Side-chain swaps in an antibody Fv directed at a Burkholderiales protein

The target was the regulator of ribonuclease activity B domain-containing protein from Burkholderiales.

Target sequence, possibly a single domain: MTVQAQSPVPREQLEQMFANITKQTKWDMSRPMLWGYFFTNKSRPPLEAAAKELSAQGYKVVNIYLSDKDKPNAPDLWWLHVERVEAHSVESLHSRNTELAAFAKRSRLGAYDGMDVGPVAAVNK

Starting Fv, with heavy (HC) and light (LC) chains each numbered sequentially: VH: EVQLQQSGAELVRPGASVKLSCTASGFSIINFRIHWVKQRPEQGLEWIGRIDVFGGDPRYAPKFQDKATITADTSSNTAYLQLSSLTSEDTAVYYCTRASRSEEPPMDYWGQGTTLTVSS VL: DIQMTQTTSSLSASLGDRVTISCRASQDIRNLLNWYQQKPDGTVKLLIYYASKLQSGVPSRFSGSGSGTDYSLTISNLEQEDIATYFCQQGLAFPKTFGGGTKLEIK

Here is the predicted structure of the unmutated complex.
Amino acid sequence: MTVQAQSPVPREQLEQMFANITKQTKWDMSRPMLWGYFFTNKSRPPLEAAAKELSAQGYKVVNIYLSDKDKPNAPDLWWLHVERVEAHSVESLHSRNTELAAFAKRSRLGAYDGMDVGPVAAVNK
Amino acid sequence: EVQLQQSGAELVRPGASVKLSCTASGFSIINFRIHWVKQRPEQGLEWIGRIDVFGGDPRYAPKFQDKATITADTSSNTAYLQLSSLTSEDTAVYYCTRASRSEEPPMDYWGQGTTLTVSS
Amino acid sequence: DIQMTQTTSSLSASLGDRVTISCRASQDIRNLLNWYQQKPDGTVKLLIYYASKLQSGVPSRFSGSGSGTDYSLTISNLEQEDIATYFCQQGLAFPKTFGGGTKLEIK
């Protein structure tokens, strides 16, 4: 039996994020932006496998790297960072977060740990 | 452009509290961690702590656990450092910095610093 | 706590020189080592992270190397704008800790 994963980010917090970006930047969120998506796991190999699957789905793999620790001898926590150029509304981003949380669960990863956004680098500007 | 604008210099009396602010532009702090760093001439740079703004999850260096409180207000895009029970040892420049939630890259943009002077 | 040591507190060099600044950690930090530049006016920026990754917008004359407990920042072709204090910082564990800094002067 597969349990439906839930987004790590409530819709209301996504609404606030979009409002802050509109207030604090000149970005047009209705246009394609560079969206980053983050996953965590206790070991690296499952993230390498997940990275290959996500790359086949059109994500660019940015890095797999070790997280900081609460103390020097704490167990490892690894991160997978992927990105995609795309447009989101609050609704489509919420749906994407739900989808990626489900992917993490199917792939037996520790978690889907949310997203960030930035402008697409302009080639001619 | 990414900027962190810090509040102005403070002159306060011992035993008081102060709240320093750090307002972001060019990005939303909800997507990032905000760190605070103390600099004294003889002591160099000391990490005070950070907040993972999305989760409202602060972490502190043990030295600052009972001294500092780090908060954030996403609606004003501002992080705060409150320092309590001030002594002359708290006289320093205080920086806010941002980092990605994974700390890669870490502390990539720094505010201009706020000078705090604690004097009787 | 992980202690970070920069044994050279001050370094003097000529324009065009290649300089190397050293940093040692009290234990293996798994390449989680960052370098920062603080200009005389107090402005701070990230130069290098994860021991050797160059931050966007930083000139390629800056490079980082090392592993385990021993790390270095190298500045090739030293320029006037490189007058600053350079700090290493470990990112492995809380509390984050900095080296004592190395002040670079142009003679």
């Amino acid at each position: 039996m597969t349990v439906q994963a839930q987004s790590p980010v409530p819709r209301e917090q996504l609404e606030q994020m979009f409002a802050n970006i509109t207030k604090q930047t000149k970005w047009d969120m209705s246009r394609p932006m560079l969206w980053g998506y983050f996953f965590t796991n206790k070991s690296r190999p499952p993230l390498e496998a997940a990275a290959k699957e996500l790359s086949a789905q059109g994500y660019k793999v940015v890095n797999i790297y070790l997280s900081d620790k609460d103390k020097p001898n704490a167990p490892d926590l690894w991160w997978l960072h992927v990105e995609r150029v795309e447009a989101h509304s609050v609704e489509s981003l919420h749906s994407r977060n739900t989808e990626l949380a489900a992917f993490a669960k199917r792939s037996r990863l520790g978690a889907y740990d949310g997203m960030d956004v930035g402008p697409v680098a302009a080639v001619n500007k | 452009e990414v900027q962190l604008q810090q509040s102005g210099a403070e002159l306060v009396r011992p035993g008081a509290s102060v709240k320093l602010s750090c307002t972001a532009s060019g990005f939303s702090i909800i997507n990032f961690r905000i760190h605070w760093v103390k600099q004294r001439p003889e002591q160099g740079l000391e990490w005070i702590g950070r907040i993972d703004v999305f989760g409202g999850d602060p972490r502190y260096a043990p030295k600052f656990q009972d001294k500092a409180t780090i908060t954030a207000d996403t609606s004003s895009n501002t992080a705060y450092l409150q320092l309590s029970s001030l002594t002359s040892e708290d006289t320093a420049v205080y920086y806010c910095t941002r980092a990605s939630r994974s700390e890669e890259p870490p502390m990539d943009y720094w505010g201009q610093g706020t000078t705090l002077t604690v004097s009787s | 706590d992980i202690q970070m040591t920069q044994t050279t507190s001050s370094l003097s060099a000529s324009l065009g020189d290649r300089v190397t600044i050293s940093c040692r950690a009290s234990q293996d930090i798994r390449n989680l080592l960052n370098w920062y530049q603080q200009k005389p006016d107090g402005t701070v920026k990230l130069l290098i992270y994860y021991a050797s990754k160059l931050q966007s917008g930083v000139p390629s004359r800056f490079s980082g190397s090392g592993s385990g407990t021993d790390y270095s920042l190298t500045i090739s072709n030293l320029e006037q704008e490189d007058i600053a204090t350079y700090f290493c910082q470990q990112g492995l564990a809380f509390p984050k800790t900095f080296g004592g800094g190395t002040k670079l002067e142009i003679k």

All structures and binding outcomes described here were computed, and none was measured.

1. Taken as a pair, HC F54Y and LC R30G appeared in the prediction to disfavor binding strongly. HC Phe54, in CDR-H2, had rested on target Val9 and Gln13. LC Arg30, in CDR-L1, had lain against target Leu66 and formed a salt bridge with Asp76, despite the like charge of Lys69 nearby. Glycine could supply neither interaction, but the variant could not be placed reliably, so the cause remained uncertain.

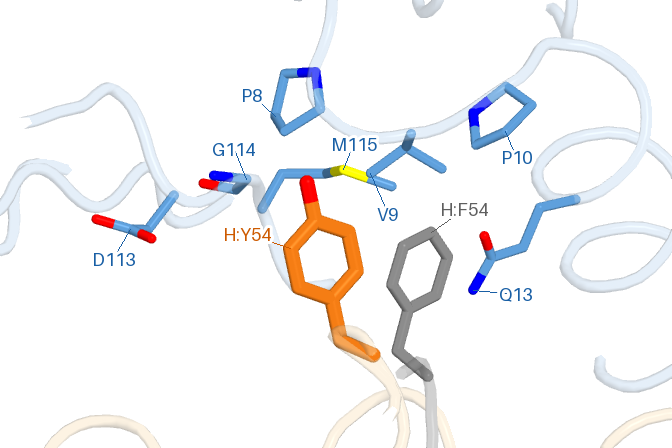
HC F54Y near target Val9 and Gln13, with the old side chain in gray, the new one in orange and target residues in blue. Here and below, any dashes link polar atoms that lie close in one sampled model; some don't hold up in repeat predictions, and the text doesn't count them.

2. What HC F27L and LC R30E produced was much weaker predicted binding. HC Phe27, in CDR-H1, had only grazed target Gln24 and Thr25. No dependable structure emerged, although the charge reversal was a plausible cause, since LC Glu30 would face the acidic target Asp76 with which arginine had paired.

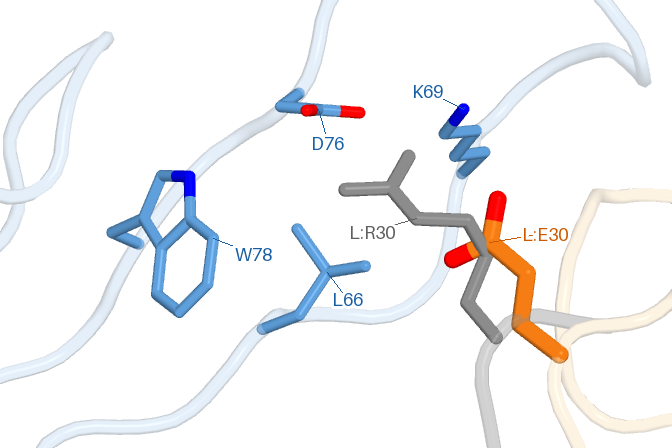
LC R30E beside target Leu66, Lys69 and Asp76.

3. The swaps modeled next were HC S102V and LC A93S, and they appeared to impair binding. HC Ser102, in CDR-H3, had hydrogen-bonded to target Tyr65 and nestled against it and Trp79, while LC Ala93, in CDR-L3, had touched target Lys69, Lys71 and Pro72. Valine lacks a hydroxyl, which may have mattered, but the variant's position on the target was unresolved.

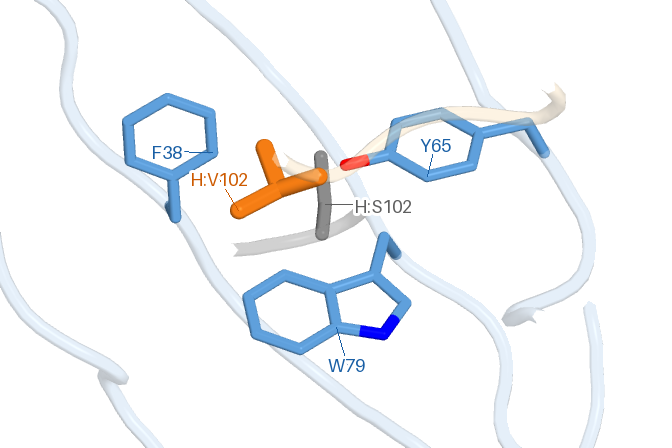
HC S102V among target Phe38, Tyr65 and Trp79.

4. Following HC F27L, LC G91T and LC L92Q, the binder was predicted to bind more weakly. HC residue 27 and LC residue 91 stayed at the margins of the interface. LC Gln92 kept the backbone hydrogen bond to target Lys69 but lost leucine's packing against that residue, suggesting that a nonpolar surface was useful in this part of CDR-L3.

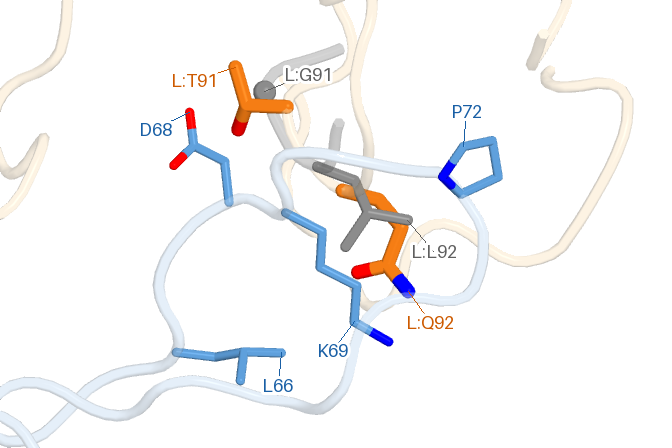
LC L92Q and G91T near target Leu66, Asp68 and Lys69.

5. The variant carrying HC F54V, R101M and S102R was expected to show far weaker binding than the running best, and it yielded no trustworthy complex. HC Arg101, in CDR-H3, had hydrogen-bonded to the backbone of target Asp113, which a methionine side chain could not do. Arginine may also have been too large for serine's place beside target Tyr65 and Trp79, and valine offered target Val9 less surface than phenylalanine.

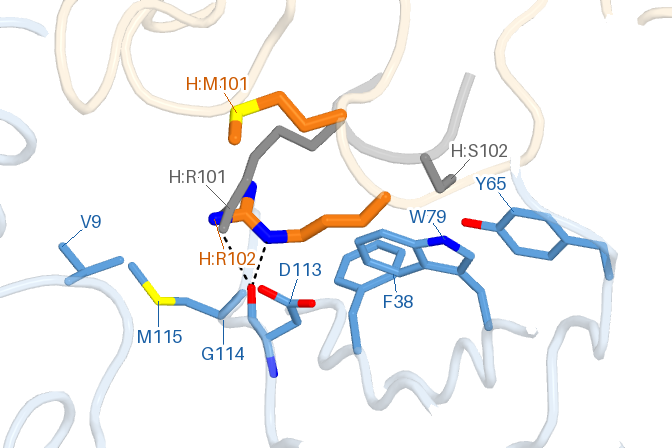
HC S102R and R101M near target Tyr65, Trp79 and Asp113.

6. In simulations of the complex, the variant with HC R101N and LC A93I was predicted to bind much less favorably than the running best. Its arrangement was uncertain, leaving only inferences: asparagine may have been too short to reach the backbone of target Asp113, and isoleucine too bulky for alanine's spot against target Lys71 and Pro72.

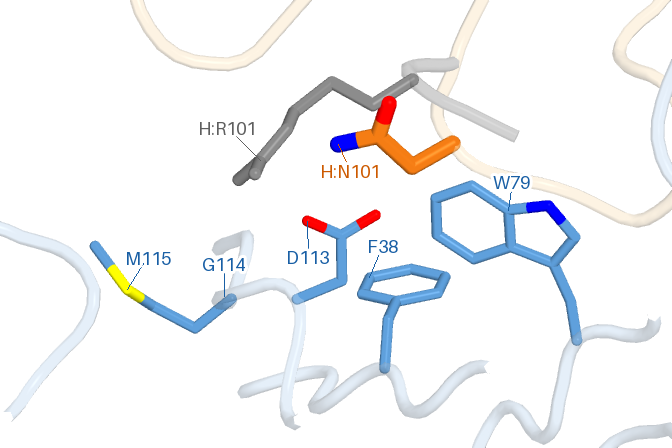
HC R101N, laid onto the earlier design's pose, near target Trp79, Asp113 and Met115.

7. Taken together, HC F54G, HC R59K and LC R30N appeared to disfavor binding heavily, and the model settled on no clear placement. HC Arg59, in CDR-H2, had packed against target Asp70 and formed a salt bridge with it. Lysine preserved that charge, whereas the other swaps removed the ring on target Val9 and the charge facing target Asp76, making them the likelier causes.

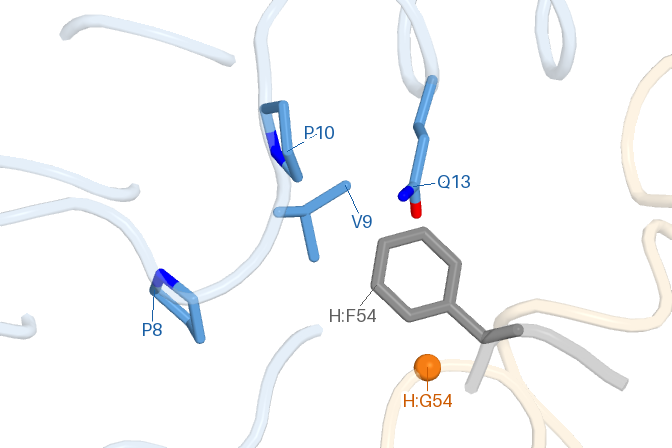
HC F54G beside target Val9 and Gln13.

8. What HC I30F and LC L92Y produced was tighter predicted binding, and this variant became the running best. HC Phe30, in CDR-H1, retained isoleucine's contact with target Met17 but not that with Gln13. LC Tyr92 kept the packing and backbone hydrogen bond with target Lys69 and extended onto Leu66, while HC Arg50 gained a salt bridge with target Asp68. Broader nonpolar coverage may have helped, though neither swap was isolated.

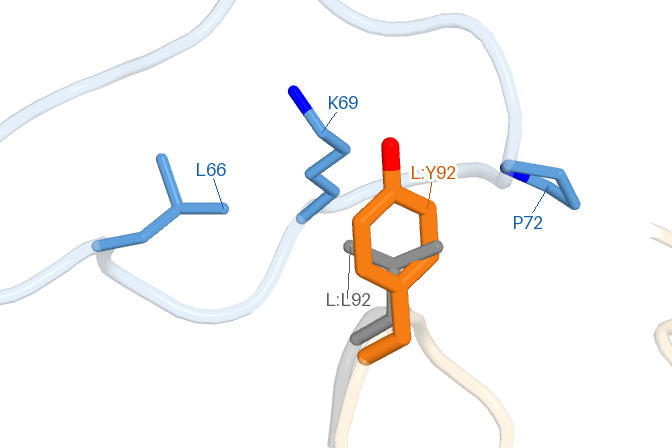
LC L92Y against target Leu66, Lys69 and Pro72.

9. Modeled in this round were LC R30K and LC Y92L, which appeared to impair binding severely. LC Lys30 reproduced arginine's contacts, including the salt bridge with target Asp76, but the return to leucine gave up the contact from LC position 92 to target Leu66. HC Ser102 also stopped packing on target Tyr65, although HC Arg101 gained a backbone hydrogen bond to it. These modest shifts did not fully explain so large a decline.

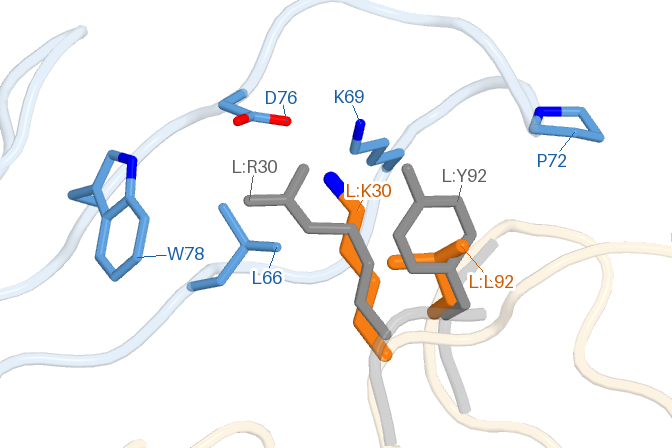
LC Y92L and R30K near target Leu66, Lys69 and Asp76.

10. Following LC Y92R, A93V and K96T, all in CDR-L3, the binder was predicted to bind far more weakly and could not be positioned with confidence. LC Lys96 had formed a salt bridge with target Asp68, which threonine could not sustain. Arginine would also bring a positive charge toward target Lys69, and valine might crowd target Pro72.

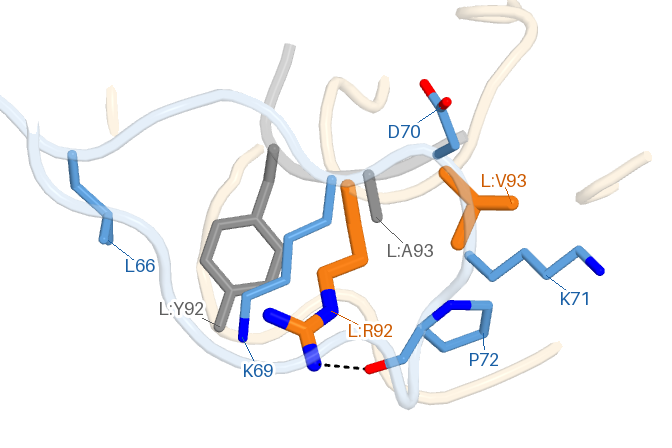
LC Y92R and A93V along target Leu66, Lys69 and Pro72.

11. The variant combining HC F54Y, HC P105E and LC Y92V was expected to bind much more weakly than the running best, and its modeled complex was unreliable. HC Pro105 had made no lasting target contact, though it may have shaped CDR-H3. Valine probably could not span target Leu66 and Lys69 as LC Tyr92 had, and HC Tyr54 would add a hydroxyl near the nonpolar target Val9.

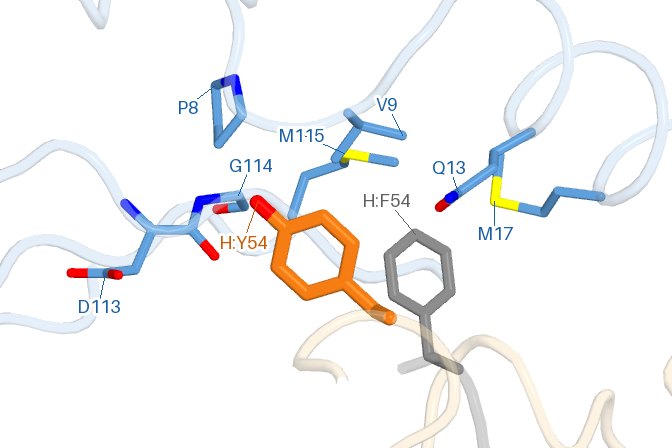
HC F54Y near target Val9, Gln13 and Met17.

12. In simulations, the variant with HC F54G and LC R30K was predicted to bind less favorably than the running best. LC Lys30 still reached target Leu66 and Asp76, but HC Gly54 left target Val9 behind. The contacts of HC Phe30 with target Met17 and of LC Ala93 with target Pro72 also lapsed. Lost packing offered an explanation, although a cost from lysine could not be excluded.

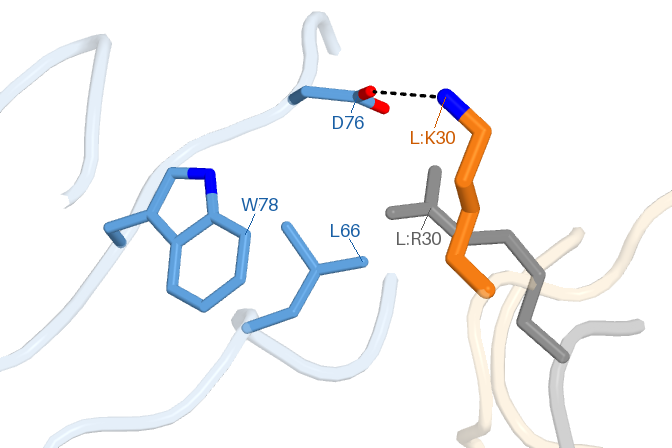
LC R30K beside target Leu66, Asp76 and Trp78.

13. Taken jointly, HC S28I and HC E104L appeared in the model to favor binding strongly, and both were carried forward. In CDR-H1, HC Ser28 had made no stable contact, whereas isoleucine lay on the helical target residues Met17 and Ile21. In CDR-H3, leucine exchanged glutamate's hydrogen bond to target Asn63 for packing on Tyr65. Covering these hydrophobic surfaces apparently outweighed the loss of that bond and of the salt bridge between HC Arg50 and target Asp68.

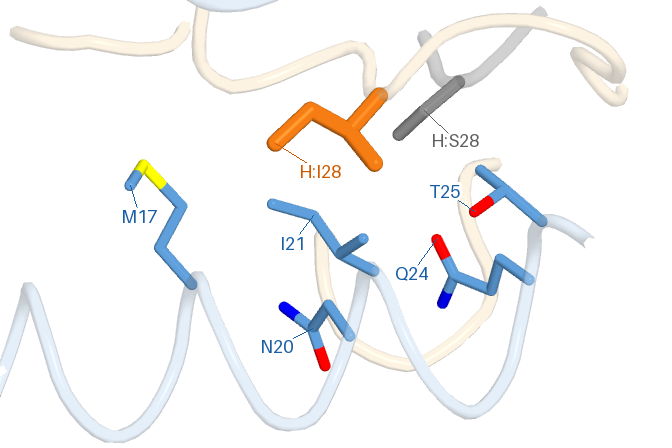
HC S28I against target Met17, Ile21 and Gln24.

14. What HC N31L, HC G55H and LC F94L produced was tighter predicted binding, giving a new running best. HC Leu31 stayed against target Asp116 but lost asparagine's hydrogen bond to the Val117 backbone. HC His55 hydrogen-bonded to target Asp113, where glycine had made no steady contact, and HC Arg101 gained a bond to the target Met115 backbone. LC Leu94 kept its backbone bond to target Lys69 and its contact with Asp70, though both it and LC Lys96 ceased packing on Asp68. The added hydrogen bonds may have accounted for the gain.

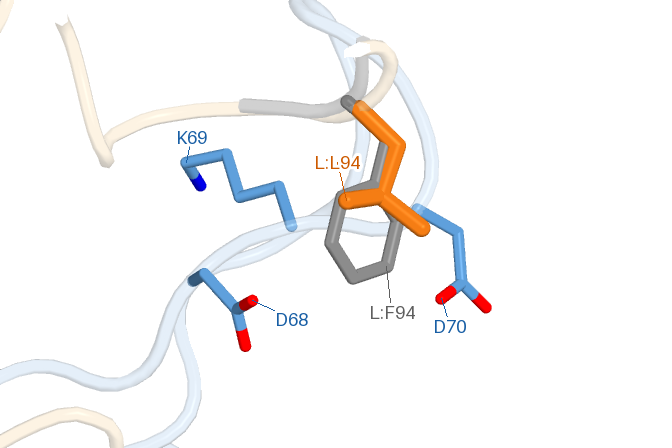
LC F94L beside target Asp68, Lys69 and Asp70.

15. The swaps modeled here were HC F54I and LC L94H, and they appeared to leave binding essentially unaffected, so neither was kept. Isoleucine still covered target Val9, and histidine preserved the contact with target Asp70 and the backbone bond to Lys69. New packing of HC Phe30 on target Val9 and HC Leu31 on target Met115 perhaps offset the hydrogen bonds that HC His55 and HC Arg101 lost with target Asp113.

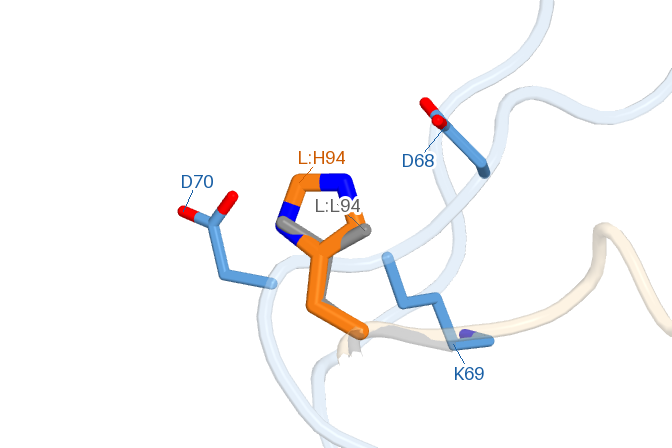
LC L94H beside target Asp68, Lys69 and Asp70.

16. Following HC F30Q, F54I and L104V, the binder was predicted to bind about as strongly as the running best, which was retained. HC Gln30 stayed on target Met17, left Gln13 and hydrogen-bonded to Asn20, which lost its bond with HC Thr74. HC Val104 still touched target Tyr65. HC Ile54 drifted from target Val9, showing that this contact could be spared, possibly because HC Arg101 gained packing on target Phe38 and Trp79.

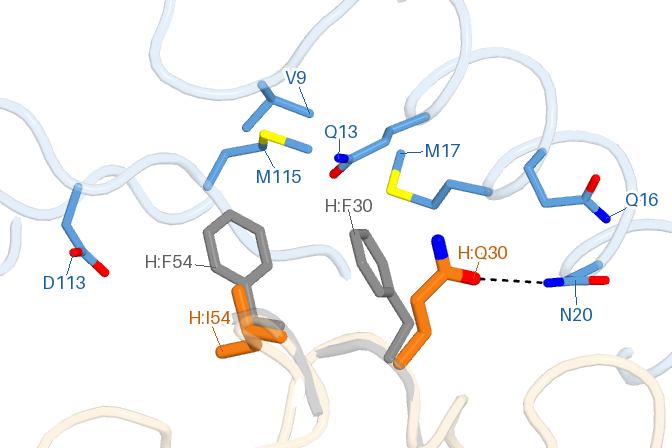
HC F30Q and F54I near target Val9, Met17 and Asn20.

17. The variant with HC I28F and HC L104N was expected to show weaker binding than the running best. HC Phe28 spread beyond target Ile21 onto Met17, Asn20 and Gln24. HC Asn104 left target Tyr65 to hydrogen-bond with the Leu66 backbone and lie against Ser67 and Asp68, and HC Ser102 also lost its packing on Tyr65. Uncovering that ring may have been costly, although the larger HC Phe28 could also have fitted poorly.

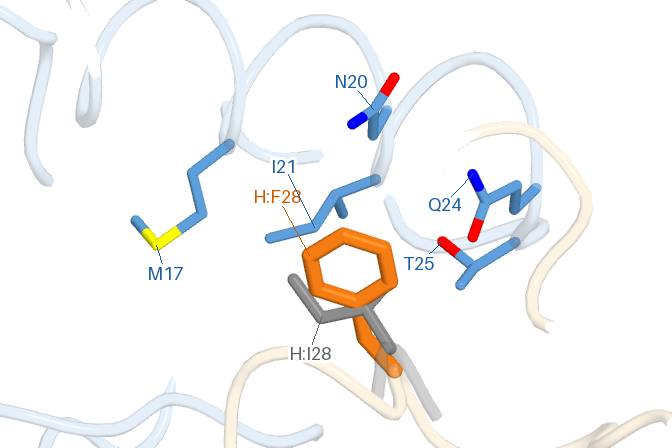
HC I28F against target Met17, Asn20, Ile21 and Gln24.

The best design overall came from round 14. It carried HC S28I, I30F, N31L, G55H and E104L with LC L92Y and F94L, and it was predicted to bind far better than the starting Fv, through a confidently modeled interface.

Final sequence: VH: EVQLQQSGAELVRPGASVKLSCTASGFIIFLFRIHWVKQRPEQGLEWIGRIDVFHGDPRYAPKFQDKATITADTSSNTAYLQLSSLTSEDTAVYYCTRASRSELPPMDYWGQGTTLTVSS VL: DIQMTQTTSSLSASLGDRVTISCRASQDIRNLLNWYQQKPDGTVKLLIYYASKLQSGVPSRFSGSGSGTDYSLTISNLEQEDIATYFCQQGYALPKTFGGGTKLEIK

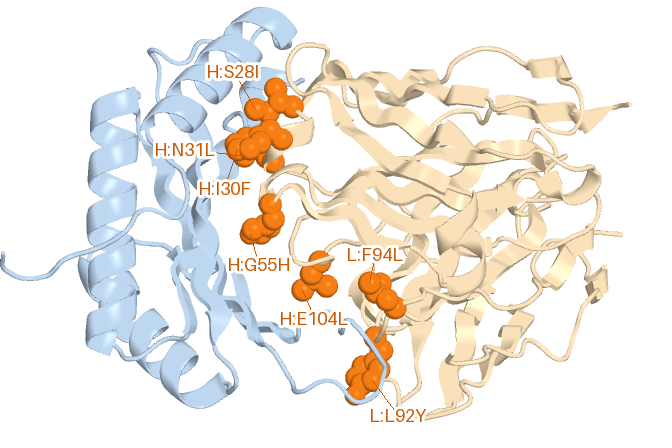
The final complex, with the target in pale blue, the binder in pale orange and side chains that differ from the start as orange spheres.

The predictions favored nonpolar coverage of the target's hydrophobic surfaces: isoleucine at HC 28 on Ile21, phenylalanine or glutamine at HC 30 on Met17, leucine or valine at HC 104 on Tyr65, and tyrosine at LC 92 across Leu66 and Lys69. HC 54, near target Val9, accepted phenylalanine or isoleucine. The favored designs also met target Asp68, Asp70, Asp76 and Asp113 with basic residues (HC Arg33 and LC Lys96, HC Arg59, LC Arg30 and HC Arg101, respectively), and the best added HC His55 at Asp113. Backbone hydrogen bonds from LC 92 and 94 held target Lys69, while the small HC Ser102 and LC Ala93 fitted against target Tyr65 and Pro72.

The predictions argued against replacing LC Arg30, even with lysine, or HC Arg101, against enlarging HC Ser102 or LC Ala93, and against giving up LC Tyr92. Variants with glycine, valine or tyrosine at HC 54, or with HC Phe28 and Asn104 together, also fared poorly. Because every round combined swaps, these preferences were firmer for the combinations than for any single residue.